# Side-chain swaps in a minibinder against a universal stress protein

The target was a universal stress protein family protein from Bacteroidota.

Target sequence: MVKETSKPNAMANTILCTINLPESSKEAVQWAVTMAQQLKVHLTILYTYRLIQSQSGEVVQLKKRIEEDAYKQFLDIEKELLIGRGISYDFRTEVGFIADRIEDHAKKNNLNFLVIDKNVSSRSKETFEELMEHIQVPTLVVP

Starting binder sequence: QDVIFYISEKAAEKELAKIQKYVPDLSEKEAEKILMKQFSKEGKTGGKYYAKISKDSPNDLIKFLKLIIELENQ

Predicted starting complex, target first:
Amino acid sequence: MVKETSKPNAMANTILCTINLPESSKEAVQWAVTMAQQLKVHLTILYTYRLIQSQSGEVVQLKKRIEEDAYKQFLDIEKELLIGRGISYDFRTEVGFIADRIEDHAKKNNLNFLVIDKNVSSRSKETFEELMEHIQVPTLVVP
Amino acid sequence: QDVIFYISEKAAEKELAKIQKYVPDLSEKEAEKILMKQFSKEGKTGGKYYAKISKDSPNDLIKFLKLIIELENQ
């Protein structure tokens, strides 16, 4: 889902900030907002999730519910931390392993900087360690 | 726990190359000094440099990133 309330800077430098929900990763978002303000760059806030193969059928509806719930939770983050801060931002929800999604963003955008909530590897330490081995952009890890 | 700034050797090399490309009058040593100020005293693990960053004083990180962005916008 792409939010139209902010004007993304499609040509320019970006910061990617990964979050957990429902925990909201507020400290990571605060660091990312401060950096985006100071650097005058676009901020993409990314929530990744995985689909558990425990349900048969209705995969499309499950994705829709997860992403709608994530967007509703993002509205609280937006109100508290993003509105009125003079930054360009968008919110993205993506299915998959977080390492893969970050790598895709780094390949497709001029990604200057990554902010990671250390706890974003919601299911596996392997994901965080694996990600850190292959990141090619400067990265801030927030506890 | 501390906020940790990480950069891989490959990422560091890429950033150094950007600095030299966009500011050719800046010597390699000067460019490397700017880059390594962020990392050199904290260590290296798994092919990555890292530095602890104080929440109260992120200025060195901000200064480094501003330089990179300004260079890319030239």

All structures and binding effects described here were predicted by computation, and none was measured in an experiment.

## 1. Y6F

Tyr6, in the binder's first strand, lay against target Met132 and Val141 and shared a backbone hydrogen bond with Thr139. Removing its hydroxyl with Y6F was predicted to be neutral, so the starting design remained the baseline. Phe6 lost Val141 but kept Met132 and the backbone bond, suggesting that the hydroxyl added little.

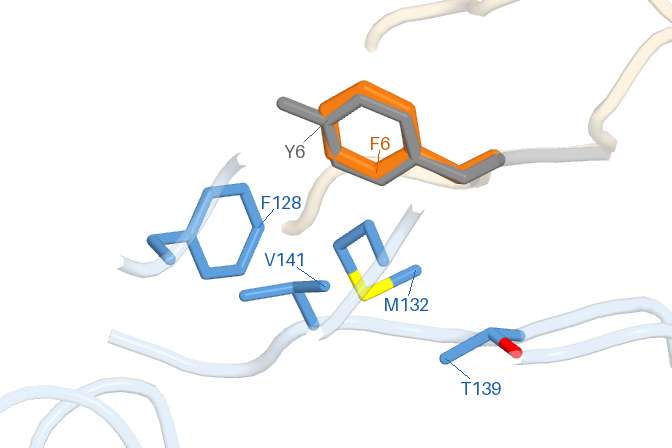
Y6F with target Phe128, Met132, Thr139 and Val141, showing the old side chain in gray, the new one in orange and target residues in blue. Dashes in these pictures mark polar contacts in a single prediction; the description keeps to bonds found in a majority of the models.

## 2. I4L

The I4L swap altered a residue of the same strand whose backbone was hydrogen-bonded to that of target Val141. The calculation showed no real preference, and Ile4 stayed. Leu4 made the same bond, which does not directly involve the side chain.

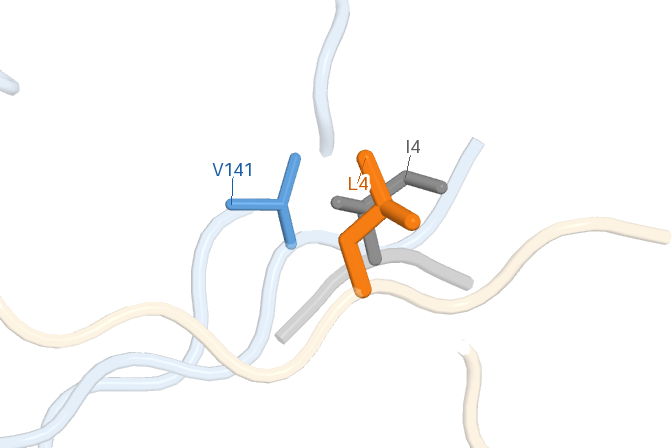
I4L beside target Val141.

## 3. K48F

In the binder's third strand, K48F replaced a lysine resting on target Met132 and Glu133. Predicted binding hardly changed, and the swap was set aside. Phe48 met the same residues, its ring perhaps standing in for the lysine's hydrocarbon stem, while binder Ser8 lost its hydrogen bond to the backbone of target Ile135.

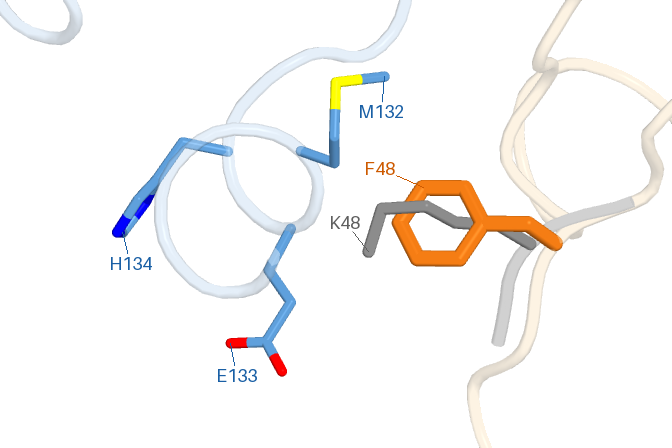
K48F with target Met132, Glu133 and His134.

## 4. Q1R

Gln1, at the binder's amino terminus, touched target Pro143. The Q1R swap was expected neither to help nor to hurt and was not kept. Arg1 still met Pro143, and its charge apparently found no useful partner.

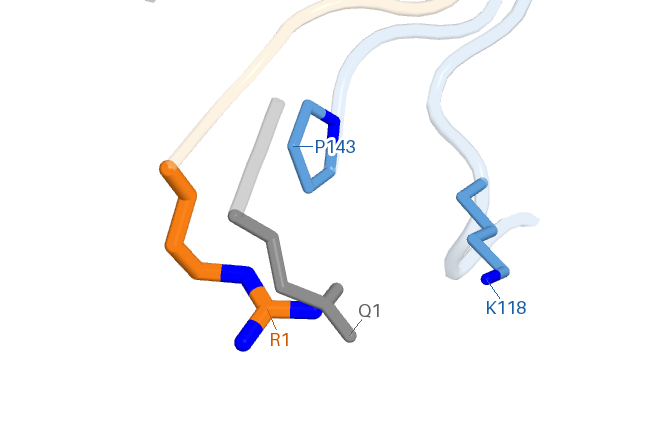
Q1R with target Lys118 and Pro143.

## 5. I7V

I7V shortened a first-strand side chain that only grazed target Pro138. The variant was predicted to be neutral, leaving the baseline unchanged. Val7 sat more snugly against the proline, but this seemed too small an adjustment to matter.

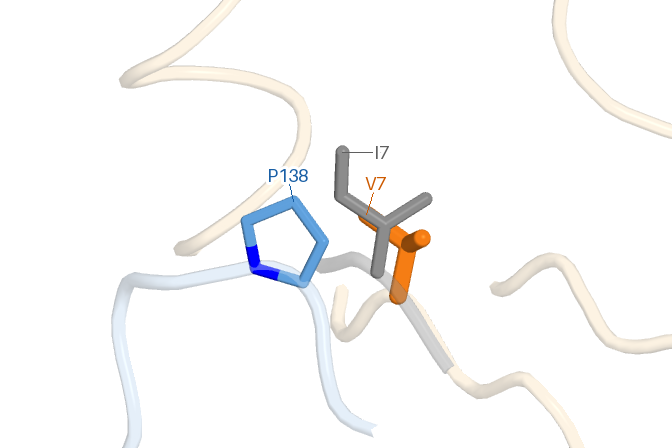
I7V beside target Pro138.

## 6. E15Y

Glu15, in the binder's first helix, also made only glancing contact with target Pro138. E15Y was predicted to strengthen binding, and this variant became the baseline.

Tyr15 settled against Pro138. Aromatic rings often stack favorably on proline, whereas a carboxylate offers that nonpolar surface little, which probably explained the gain. It came even though binder Ser8 lost its bond to target Ile135 and binder Lys66 drew away from target Gln38.

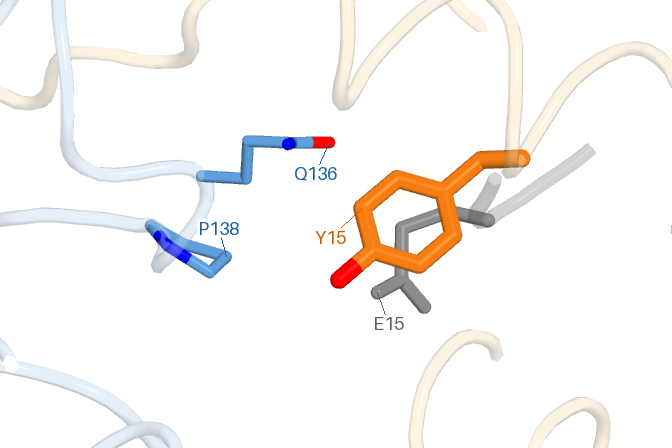
E15Y with target Gln136 and Pro138.

## 7. E72L

Near the end of the binder's third helix, Glu72 lightly brushed target Asn110 and Leu111. The calculation disfavored E72L, and the glutamate stayed. Leu72 scarcely reached target Asn112, and binder Ile62 lost contact with target Met35. In the starting design Glu72 had hydrogen-bonded to both asparagines, so this polar loop may have been a poor setting for leucine.

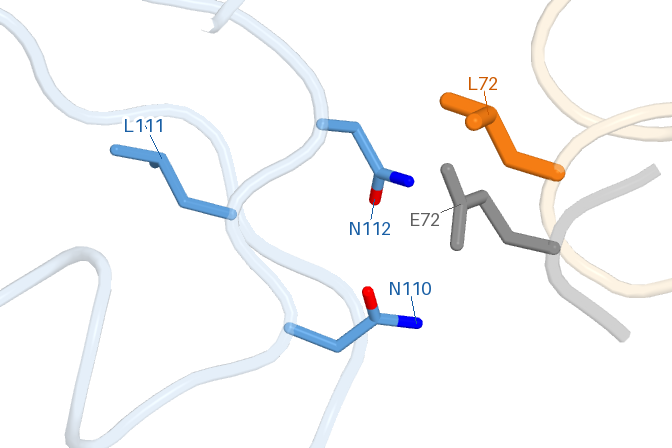
E72L with target Asn110, Leu111 and Asn112.

## 8. D2E

D2E lengthened an acidic binder residue at the fringe of target Val141 and Pro143. No appreciable effect was predicted, and the baseline stood. Glu2 remained just as peripheral, its extra methylene making no new contact.

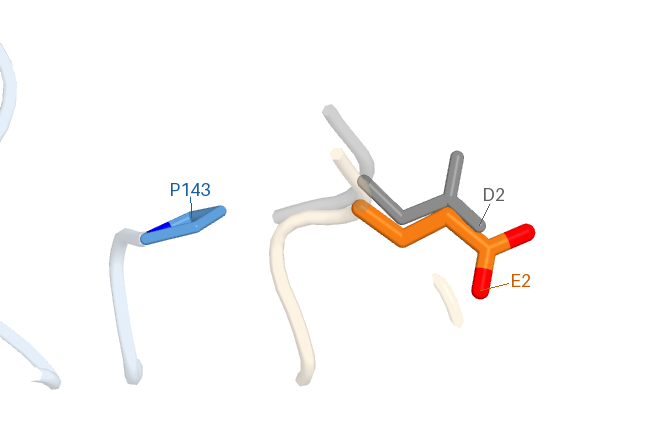
D2E beside target Pro143.

## 9. Q1D and D2E

This variant paired Q1D with D2E. Both original residues skimmed target Pro143, and Asp2 also approached target Val141. The pair was predicted to be neutral and was not carried forward. The contacts stayed faint, suggesting that added negative charge mattered little at this end of the binder.

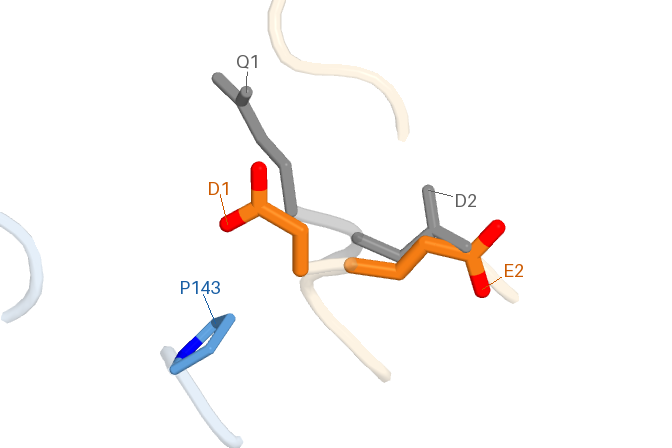
Q1D and D2E beside target Pro143.

## 10. F5S

From the binder's first strand, Phe5 nestled among target Phe113, Pro138, Thr139 and Leu140. F5S was predicted to weaken binding and was rejected.

Ser5 retained only marginal contact with Thr139 and Leu140. Binder Phe39 and Leu61 picked up contacts with target Pro138 and Phe113, respectively, but these apparently fell short of replacing the ring. A small polar side chain probably left this largely hydrophobic patch poorly filled.

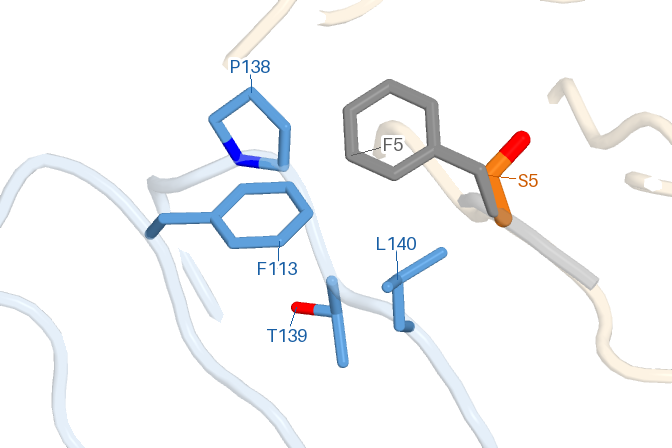
F5S with target Phe113, Pro138, Thr139 and Leu140.

## 11. Y15V and K48E

Y15V and K48E together replaced the tyrosine lying on target Pro138 and the lysine lying on target Met132. The combination was expected to hurt, so neither was adopted. Val15 hardly reached the proline, while Glu48 left Met132 and merely grazed target Glu133. Lost packing at either site, or repulsion between the glutamates, could have been responsible.

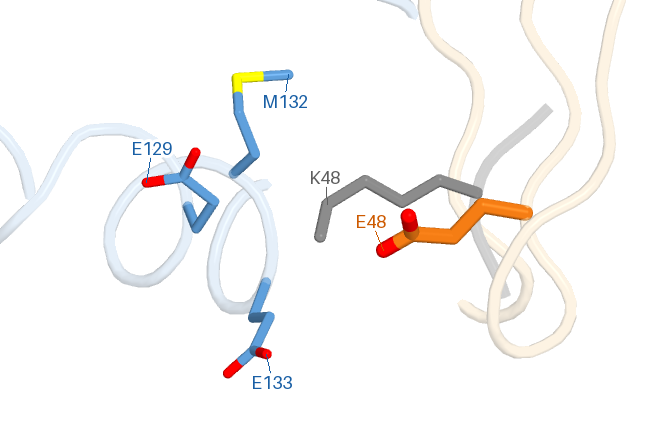
K48E with target Glu129, Met132 and Glu133.

## 12. I4V

I4V trimmed the binder residue paired with the backbone of target Val141. Computed binding stayed about level, and the baseline was retained. Val4 preserved the hydrogen bond, as leucine had, so this position seemed to contribute mainly through its backbone.

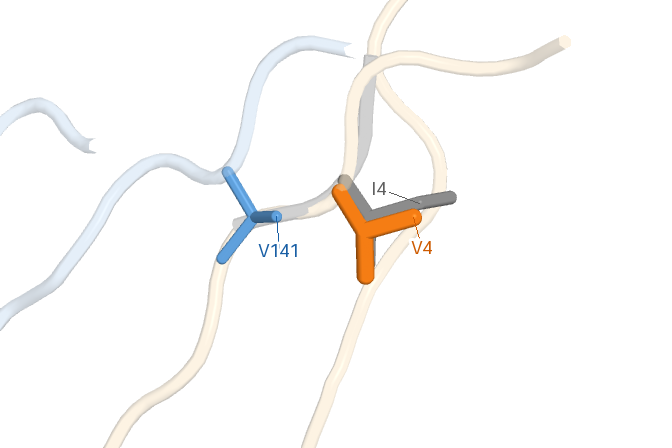
I4V beside target Val141.

## 13. Y15K

Y15K exchanged the ring resting on target Pro138 for a flexible, positively charged chain. The swap was predicted to be deleterious, and Tyr15 was kept. Lys15 made little contact with the proline, and binder Ile69 replaced Phe5 against target Phe113. Glutamate, valine and lysine had all failed to cover Pro138, supporting the idea that the aromatic ring was what mattered.

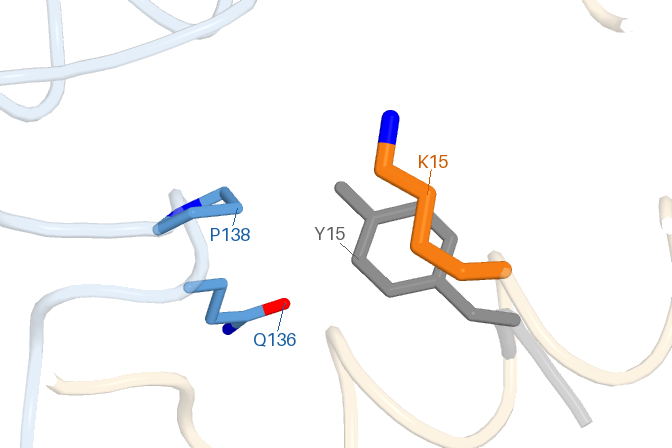
Y15K with target Gln136 and Pro138.

## 14. K10L

Lys10, in the binder's first helix, only just reached target Gln136. The calculation was indifferent to K10L, which was not retained. Leu10 made fuller contact, but a nonpolar group probably gained little from a polar loop residue.

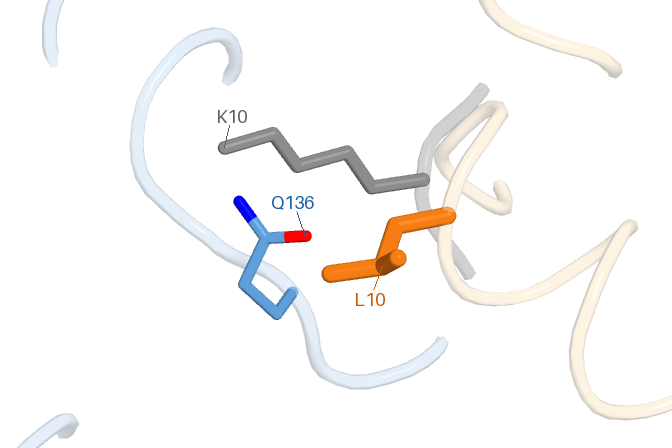
K10L beside target Gln136.

## 15. L65A

Leu65, in the binder's third helix, pressed against target Leu39 and Phe113. Cutting it back with L65A was predicted to strengthen binding greatly, and the variant became the baseline.

Ala65 still touched both residues, while binder Leu61, one turn away, gained contacts with target Trp31 and Leu140. The leucine at position 65 may have been too bulky, propping the helix away from a surface that alanine let it settle onto.

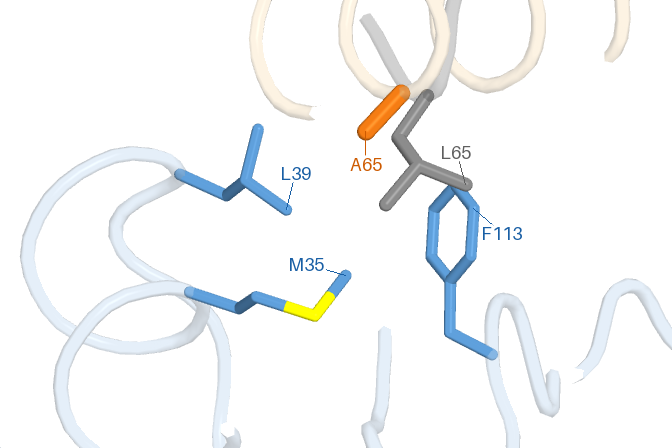
L65A with target Met35, Leu39 and Phe113.

## 16. A11Q

A11Q enlarged a first-helix residue that sat against target Gln136. The swap was expected to hurt, and alanine stayed. Gln11 hydrogen-bonded to the Gln136 backbone and touched Pro138, and other contacts appeared elsewhere, although binder Glu72 lost its bond to target Asn112. These changes did not readily explain the result, but removing water from a bulky amide may have cost more than its bond repaid.

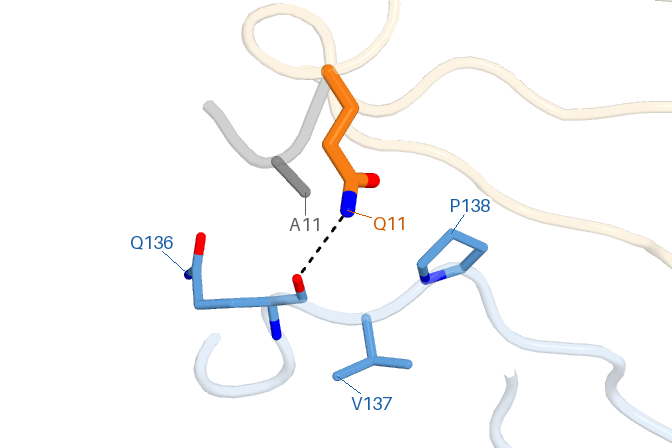
A11Q with target Gln136, Val137 and Pro138.

## 17. Q1Y

Q1Y placed a ring where binder Gln1 had been in slight contact with target Pro143. The calculation disfavored this variant, and it was dropped. Tyr1 lay against target Glu27 and Pro143, but among several distant shifts, binder Ile69 and Glu72 lost target Asn112, and binder Ala11 lost target Gln136. Since arginine and aspartate had been tolerated here, the ring may have nudged the binder into a poorer overall fit.

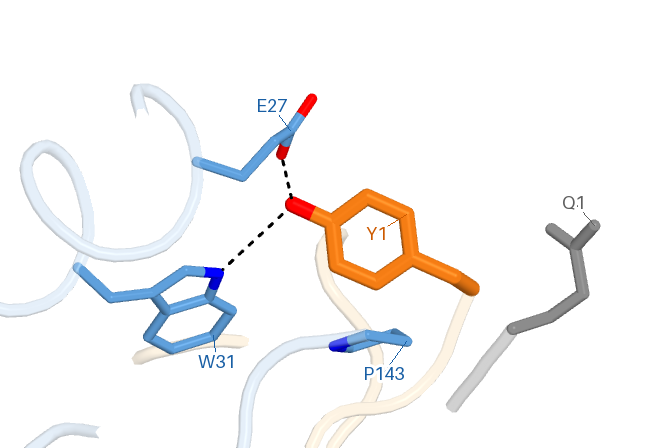
Q1Y with target Glu27, Trp31 and Pro143.

## 18. K55R and A65G

K55R changed a binder loop residue in loose contact with target Glu27 and Trp31, while A65G removed the methyl group touching target Leu39 and Phe113. Together they were predicted to be beneficial, and both entered the baseline.

Arg55 formed a salt bridge with Glu27, a pairing well suited to its guanidinium group. Gly65 made only faint contact, but binder Phe64 reached target Pro138 and binder Glu72 gained a hydrogen bond to target Asn110. The salt bridge, a further settling of the helix, or both could have produced the gain, as neither swap was tested alone.

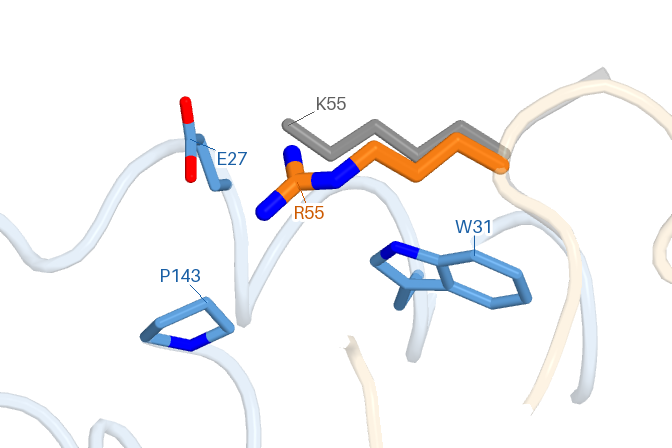
K55R with target Glu27, Trp31 and Pro143.

## 19. A11L and P58I

A11L enlarged the alanine beside target Gln136, and P58I replaced a third-helix proline lying on target Trp31 and Thr34. This variant was predicted to weaken binding severely and was discarded.

Leu11 spread across target Gln136, Val137 and Pro138, Ile58 kept the proline's partners, and binder Ser8 lost a hydrogen bond to Gln136. The contacts alone did not explain so large an effect. Crowding at position 11 would fit the A11Q result, but losing a rigid proline near the start of the helix could also have contributed.

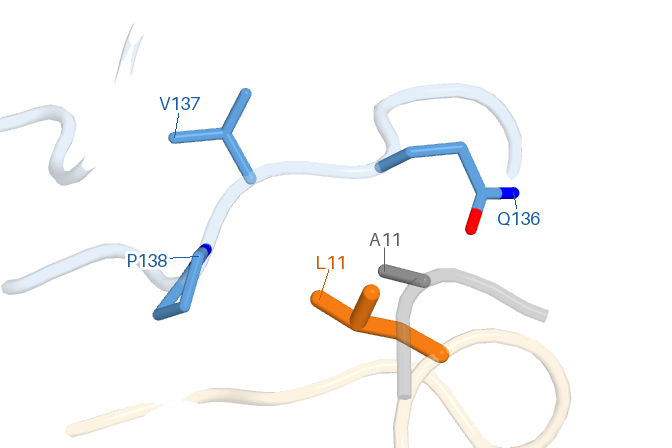
A11L with target Gln136, Val137 and Pro138.

## The resulting design

Variant 18 was the best overall. It differed from the starting design by E15Y, K55R and L65G and was predicted to bind far more favorably.

Final binder sequence: QDVIFYISEKAAEKYLAKIQKYVPDLSEKEAEKILMKQFSKEGKTGGKYYAKISRDSPNDLIKFGKLIIELENQ

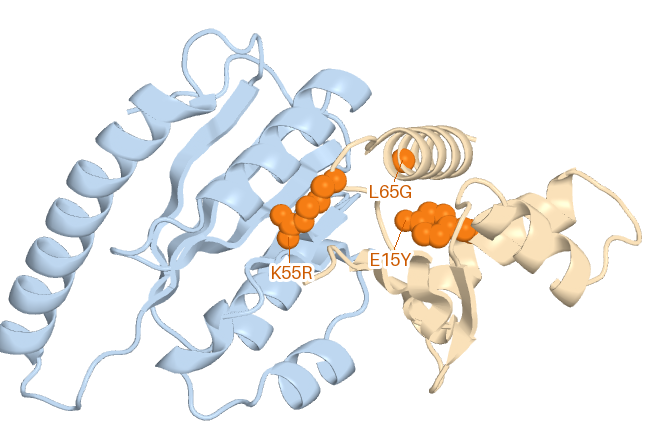
The whole final complex, with the target in pale blue, the binder in pale orange and the side chains that differ from the start as orange spheres.

## What the target wants from a binder

The predictions favored a binder strand paired through the backbone at positions 4 and 6 with target Val141 and Thr139. Around it, nonpolar binder residues carried the interface: Phe5 and Phe64 on target Phe113 and Pro138, and Val3, Ile53, Pro58 and Leu61 on target Trp31. Tyrosine was preferred at binder position 15, although its contact with Pro138 was no longer prominent in the final model.

Small residues were favored at binder position 65, most clearly alanine over leucine, and at position 11. At the polar margins, the best design joined binder Glu72 to target Asn110 and Asn112, and binder Arg55 to target Glu27, though that arginine was only tested together with Gly65.

The calculations argued against removing the rings at positions 5 and 15, enlarging Ala11, or placing leucine at 72 or tyrosine at 1. Added contacts alone were a poor guide, since several bulkier variants touched more of the target yet were predicted to bind less well.